# Side-chain preferences of a nanobody at a fungal protein surface

A tryptophan set in a helix, one turn from a phenylalanine, is the most distinctive residue of the site considered here, where aliphatic and acidic side chains lie among loops bearing lysine and arginine. The target is a ribonuclease H1 N-terminal domain-containing protein from Penicillium, and the binder is a 126-residue nanobody with three binding loops, CDR1 to CDR3. All structures are modelled, and every effect on binding is a prediction rather than a measurement.

Target sequence: MYVLYKGRVDRPTIFSSWASVHPRVTGVCGAEFKEVNNLEEARASMKAKGIKEYDEVIRSTVHGSHRKARGKYYAVALGKTTGIFEDWGEVENATKGVKYACQQRFDTESEAKEFIDDWNEAFADIWRQEIRDGLKDGWRVKSLDLDLASVLTKRSNEANAESDLVSRLNQLEVSKLAR

Starting nanobody: EVQLVESGGGLVQPGGSLRLSCAASGRTYNIGNMAWFRQAPGQEREFVAGINLIGGFTLYADSVRGRFTNSRDNSKNTLYLQMNSLRAEDTAVYYCAAAEPLSLPGFFSPSAFDYWGQGTLVTVSS

Each candidate is built on, and compared with, the best design so far, called the parent sequence. Substitutions always refer to the nanobody.

## Candidate 1: G55H/L102D

Histidine replaces G55 in CDR2, and aspartate replaces L102 in CDR3. The starting nanobody cannot be placed reliably on the target, so neither old residue has known partners. With G55H/L102D in place, predicted binding falls. The candidate's position is also uncertain, leaving no contacts to explain the decline.

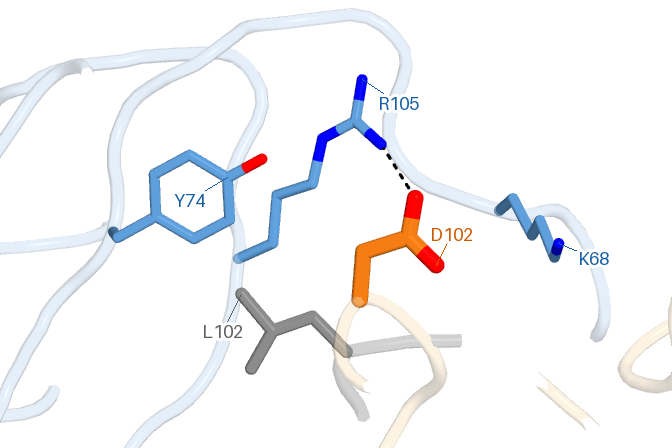
L102D near target K68, Y74 and R105, with the old side chain gray, the new one orange and target residues blue. Dashes in these pictures mark polar contacts in a single prediction; the text goes by what most predictions agree on, which may be fewer bonds.

## Candidate 2: G56A/T58F/L102E

Two CDR2 side chains grow and position 102 becomes glutamate, again without known prior contacts. Relative to the parent sequence, these substitutions make the nanobody a poorer predicted binder. No dependable complex emerges. Both candidates so far put an acid at 102, which may be unfavorable, although neither isolates it.

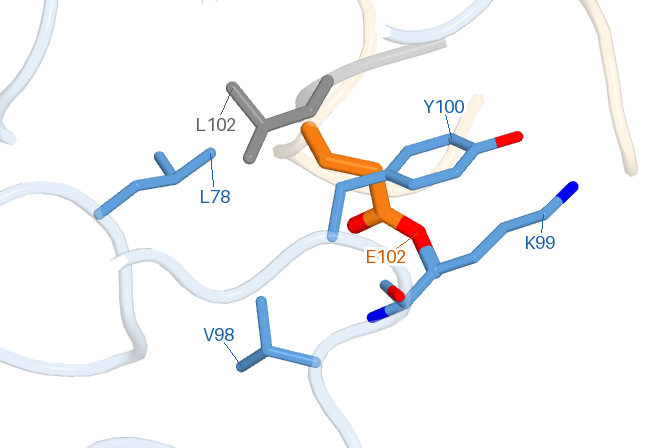
L102E with target L78, V98, K99 and Y100.

## Candidate 3: G55L/F107K

Leucine replaces G55 and lysine replaces F107 in CDR3, neither of which has defined contacts. This candidate behaves in the model as a greatly improved binder and becomes the parent sequence.

The nanobody now takes a definite position. Its L55 rests against target F123, A124 and W127, while its K107 forms a salt bridge with target D137. Covering a nonpolar helical face and pairing opposite charges could both help, but their contributions cannot be separated.

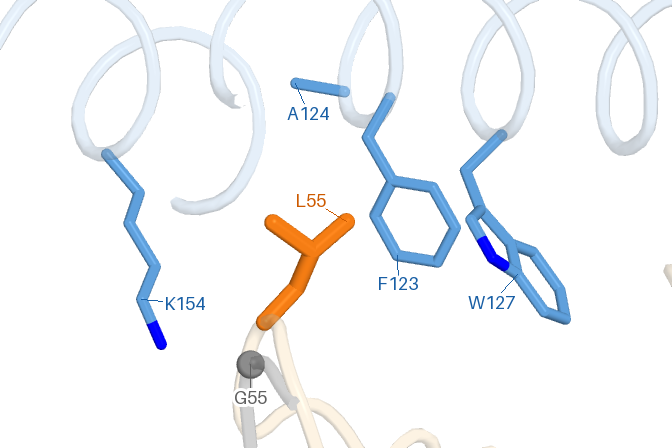
G55L with target F123, A124, W127 and K154.

## Candidate 4: Y29Q/L102H/L104S

In the new parent sequence, Y29 of CDR1 lies against target K80 and V98. Binder L102 meets target P23, T26, L78 and F123 and hydrogen-bonds through its backbone to R8, while binder L104 contacts target R8, I126 and W127. Making all three polar is predicted to weaken binding sharply. The defined arrangement disappears, plausibly because the replacements cover these largely nonpolar surfaces poorly.

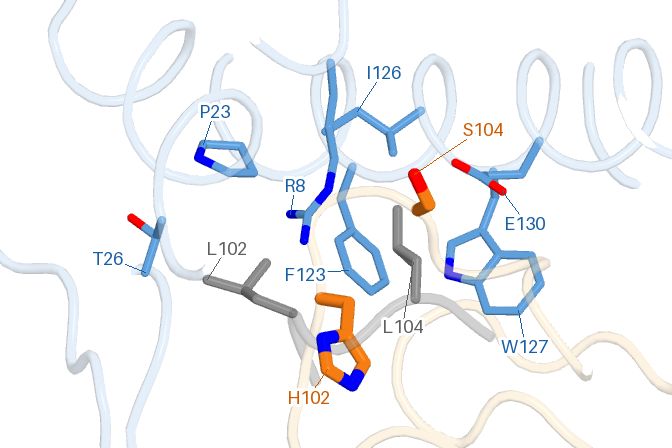
L102H and L104S with target R8, P23, T26, F123, I126 and W127.

## Candidate 5: L59A/G106A

Alanine replaces L59 of CDR2, which contacts target L146, and G106 of CDR3, which grazes target E130. With both in place, computed binding falls. The nanobody shifts: its A106 backbone hydrogen-bonds to target E130, but its A59 only brushes target S143 and L144. The lost leucine packing may outweigh the new bond.

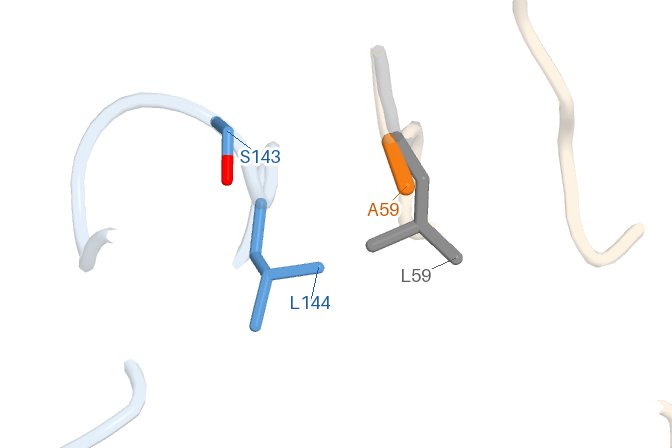
L59A with target S143 and L144.

## Candidate 6: Y29F/P101N/K107H

These substitutions alter the tyrosine beside target K80 and V98, the CDR3 proline against target L78, and the lysine paired with target D137. Relative to the parent sequence, they yield a far poorer predicted binder, with no reliable placement. Histidine is shorter than lysine and mostly uncharged, so loss of the salt bridge is one likely contributor.

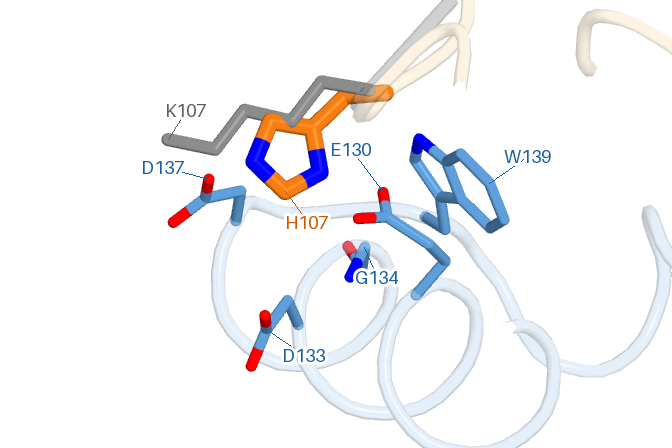
K107H with target E130, D133, G134, D137 and W139.

## Candidate 7: G56A/L59R/L104T

Binder G56 has no consistent partner, whereas L59 meets target L146 and L104 meets target R8, I126 and W127. The candidate is modelled as a severely compromised binder. Its contacts cannot be assigned, but exchanging two leucines for charged or smaller polar residues probably sacrifices hydrophobic packing.

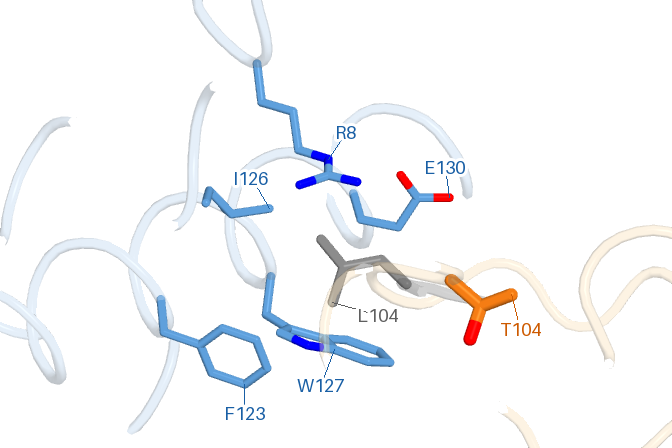
L104T with target R8, F123, I126, W127 and E130.

## Candidate 8: Y29I/T58S

Isoleucine replaces the tyrosine against target K80 and V98, and serine replaces a threonine that skims target D145 and L146. The pair is predicted to weaken binding greatly, and the complex becomes ill-defined. Because T58 makes so little contact, loss of the tyrosine is the more plausible cause, though an unproven one.

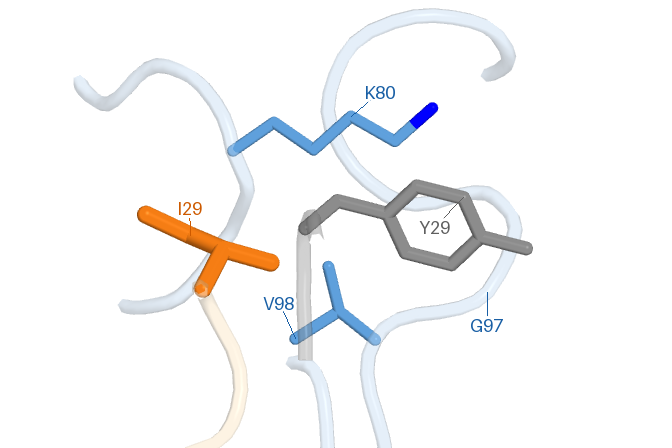
Y29I with target K80, G97 and V98.

## Candidate 9: G56N/F57R

In CDR2, G56 lacks a steady contact, while its neighbor F57 leans on target W127 and V151. With G56N/F57R in place, expected binding falls steeply, and no clear orientation remains. Arginine may suit these nonpolar partners poorly, and replacing glycine could also strain the loop.

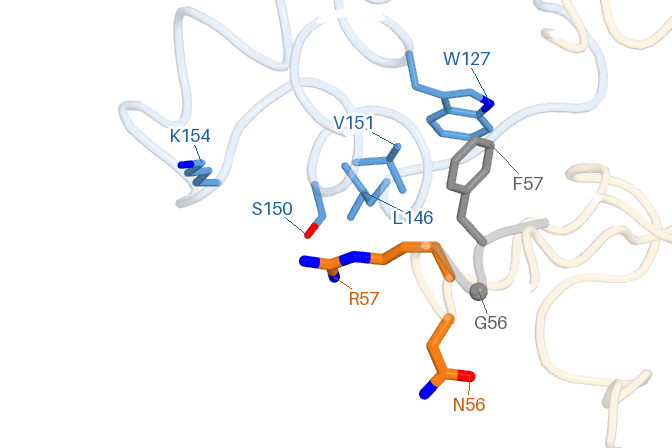
F57R and G56N with target W127, L146, S150, V151 and K154.

## Candidate 10: T58I/L102H

Binder T58 sits at the edge of target D145 and L146, whereas L102 nestles among target P23, T26, L78 and F123. These substitutions make a much poorer predicted binder than the parent sequence, with an unresolved position. Histidine at 102 again accompanies a large loss, suggesting a preference for a nonpolar side chain there.

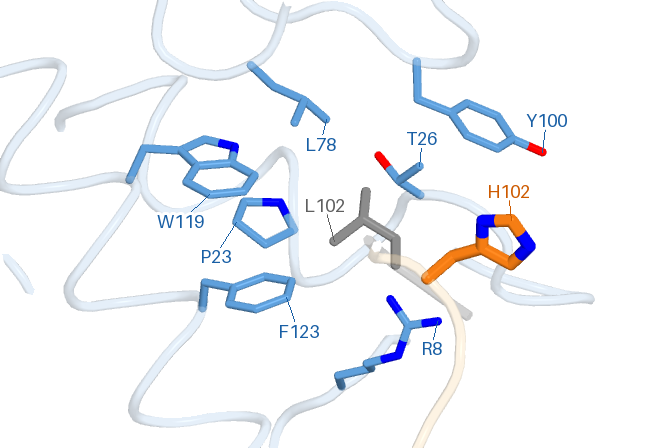
L102H with target R8, P23, T26, L78, Y100, W119 and F123.

## Candidate 11: Y29K/K107H

Lysine replaces the ring beside target K80 and V98, and histidine replaces the partner of target D137. In the model, this candidate behaves as a heavily compromised binder without a settled orientation. The new lysine may be repelled by target K80 just as the salt bridge is given up.

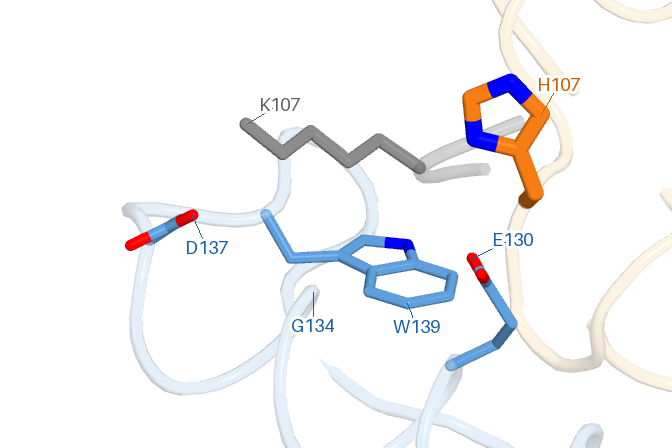
K107H with target E130, G134, D137 and W139.

## Candidate 12: L55H/L59R

Two CDR2 leucines change: L55, which covers target F123, A124 and W127, and L59, which meets target L146. L55H/L59R is predicted to weaken binding severely. No trustworthy contacts remain to inspect, but polar replacements presumably match these hydrophobic surfaces less well.

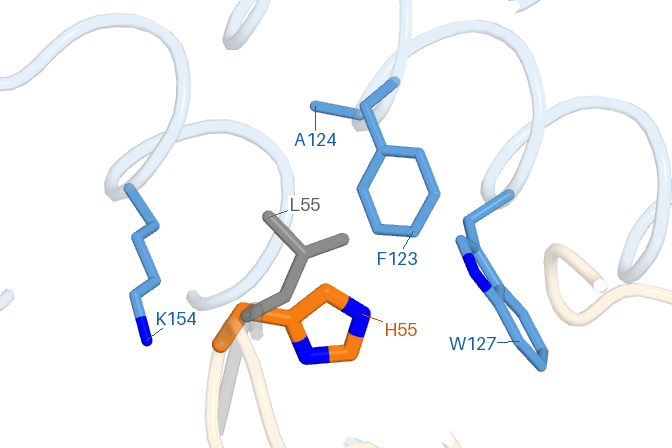
L55H with target F123, A124, W127 and K154.

## Candidate 13: F57G/P105T

Binder F57 and the CDR3 residue P105 both press against target W127, and F57 also reaches target V151. With glycine and threonine in their places, predicted binding drops sharply and the placement becomes uncertain. Removing both rings probably uncovers the tryptophan and may loosen both loops.

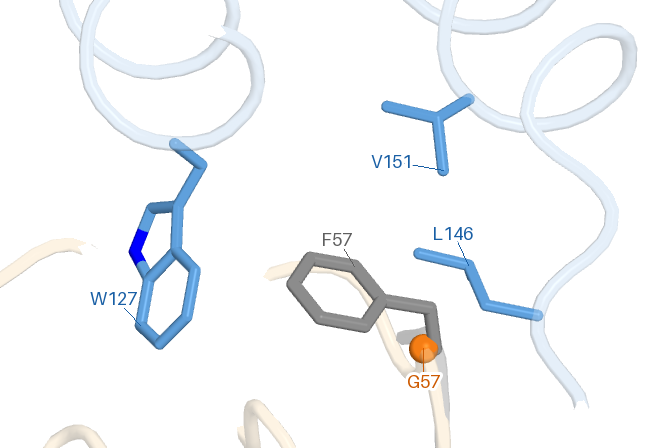
F57G with target W127, L146 and V151.

## Candidate 14: F57W/P101I/L104F

Larger hydrophobic residues replace F57 (against target W127 and V151), P101 (against target L78) and L104 (against target R8, I126 and W127). Relative to the parent sequence, still candidate 3, they make a better predicted binder, and all are carried forward.

The nanobody shifts, and its W57 meets target A124, W127, R128, I131 and L146. Binder I101 and F104 keep their predecessors' partners and add target F123, with F104 also reaching E130. Framework Y60 gains a backbone-to-backbone hydrogen bond with target K142 and binder K107 meets target G134, while binder N30 loses its bond to the target G97 backbone. Fuller coverage of the helix probably helps, although no single substitution can be credited.

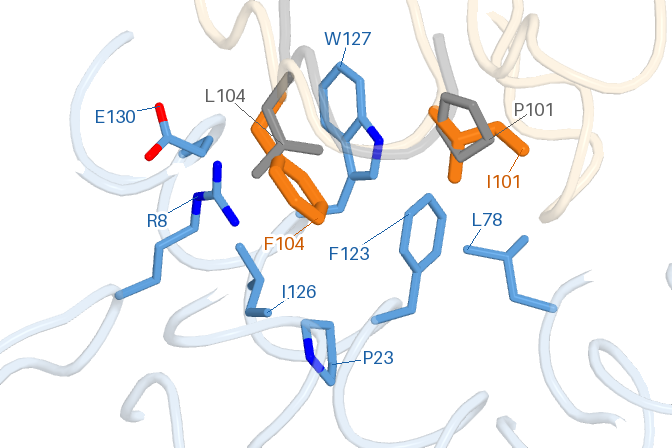
L104F and P101I with target R8, L78, F123, I126, W127 and E130.

## Candidate 15: L59D/G106P/K107Y

Binder L59 now contacts target V141, G106 brushes target W127, E130 and W139, and K107 lies against target G134 and W139 while pairing with D137. The candidate replacing all three behaves as a compromised binder in the model.

In a shifted complex, binder P106 meets target E130, I131 and W139, with a backbone hydrogen bond to the last, and binder Y107 also rests on W139. However, D59 has no steady partner, the salt bridge is gone, and binder L55 leaves target F123 and A124. These losses appear to outweigh the contacts gained here and elsewhere.

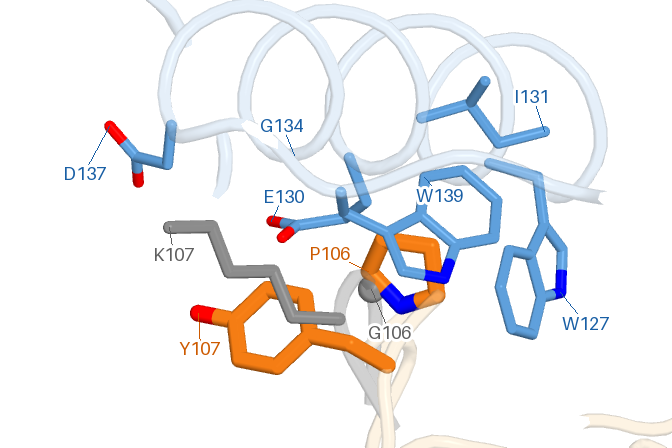
G106P and K107Y with target W127, E130, I131, G134, D137 and W139.

## Candidate 16: W57F/G106R

Phenylalanine returns in place of W57, which spans target A124, W127, R128, I131 and L146, and arginine replaces the glycine grazing target W127, E130 and W139. W57F/G106R is predicted to strengthen binding, and this candidate becomes the parent sequence.

Binder R106 forms a salt bridge with target E130, while F57 contacts target W127, I131 and L148. Some packing is lost elsewhere, including that of binder K107 against target D137, although their salt bridge persists. The added charge pair is a plausible source of the gain, but the smaller ring may also contribute.

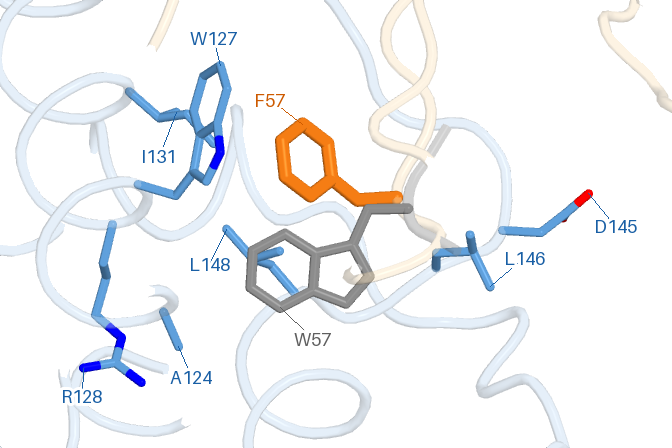
W57F with target A124, W127, R128, I131, L146 and L148.

## Candidate 17: Y29N/L55F

Asparagine replaces the tyrosine on target K80 and V98, and phenylalanine replaces the leucine on target F123, A124 and W127. With both in place, computed binding falls steeply. The nanobody moves, leaving its N29 scarcely in reach of target K80 and its F55 against target W127 and L165. Binder N30 also loses a hydrogen bond to the target K99 backbone. Weaker CDR1 packing, excess bulk at 55, or both may be responsible.

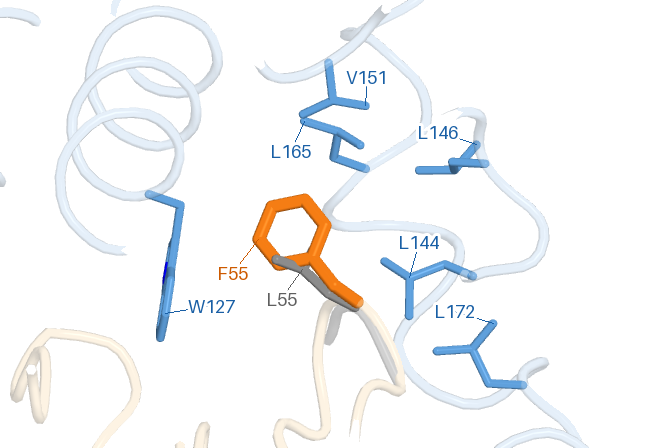
L55F with target W127, L144, L146, V151, L165 and L172.

## The resulting design and the target's preferences

Candidate 16 is the best design overall and is predicted to bind far better than the starting nanobody, from which it differs by G55L/P101I/L104F/G106R/F107K.

Final sequence: EVQLVESGGGLVQPGGSLRLSCAASGRTYNIGNMAWFRQAPGQEREFVAGINLILGFTLYADSVRGRFTNSRDNSKNTLYLQMNSLRAEDTAVYYCAAAEILSFPRKFSPSAFDYWGQGTLVTVSS

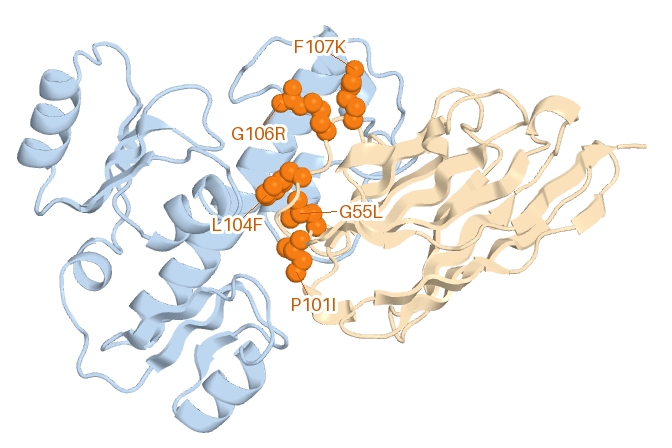
The whole final complex, with the target pale blue, the binder pale orange and side chains that differ from the start as orange spheres.

The predictions favor a hydrophobic center built around target F123 and W127. CDR2 supplies leucine at 55 and an aromatic ring at 57, while CDR3 supplies I101, L102, F104, P105 and F108, with L102 reaching across to target P23, L78 and W119. Beside this center, they favor long, positively charged side chains at binder 106 and 107, opposite target E130 and D137.

On the flanks, the models prefer tyrosine at binder 29, against target K80 and V98, and leucine at 59, against target W139 and V141. Every candidate replacing either fares worse, even the one carrying Y29F. A salt bridge from binder E100 to target K99 and the backbone bond from binder Y60 to target K142 extend the interface, though neither binder residue is varied.

The predictions disfavor polar or charged residues at binder 55, 57, 59, 102 and 104, truncation at 57 or 59, and loss of the positive charge at 107. Because every candidate combines substitutions, these preferences are inferences, firmest where the same pattern recurs.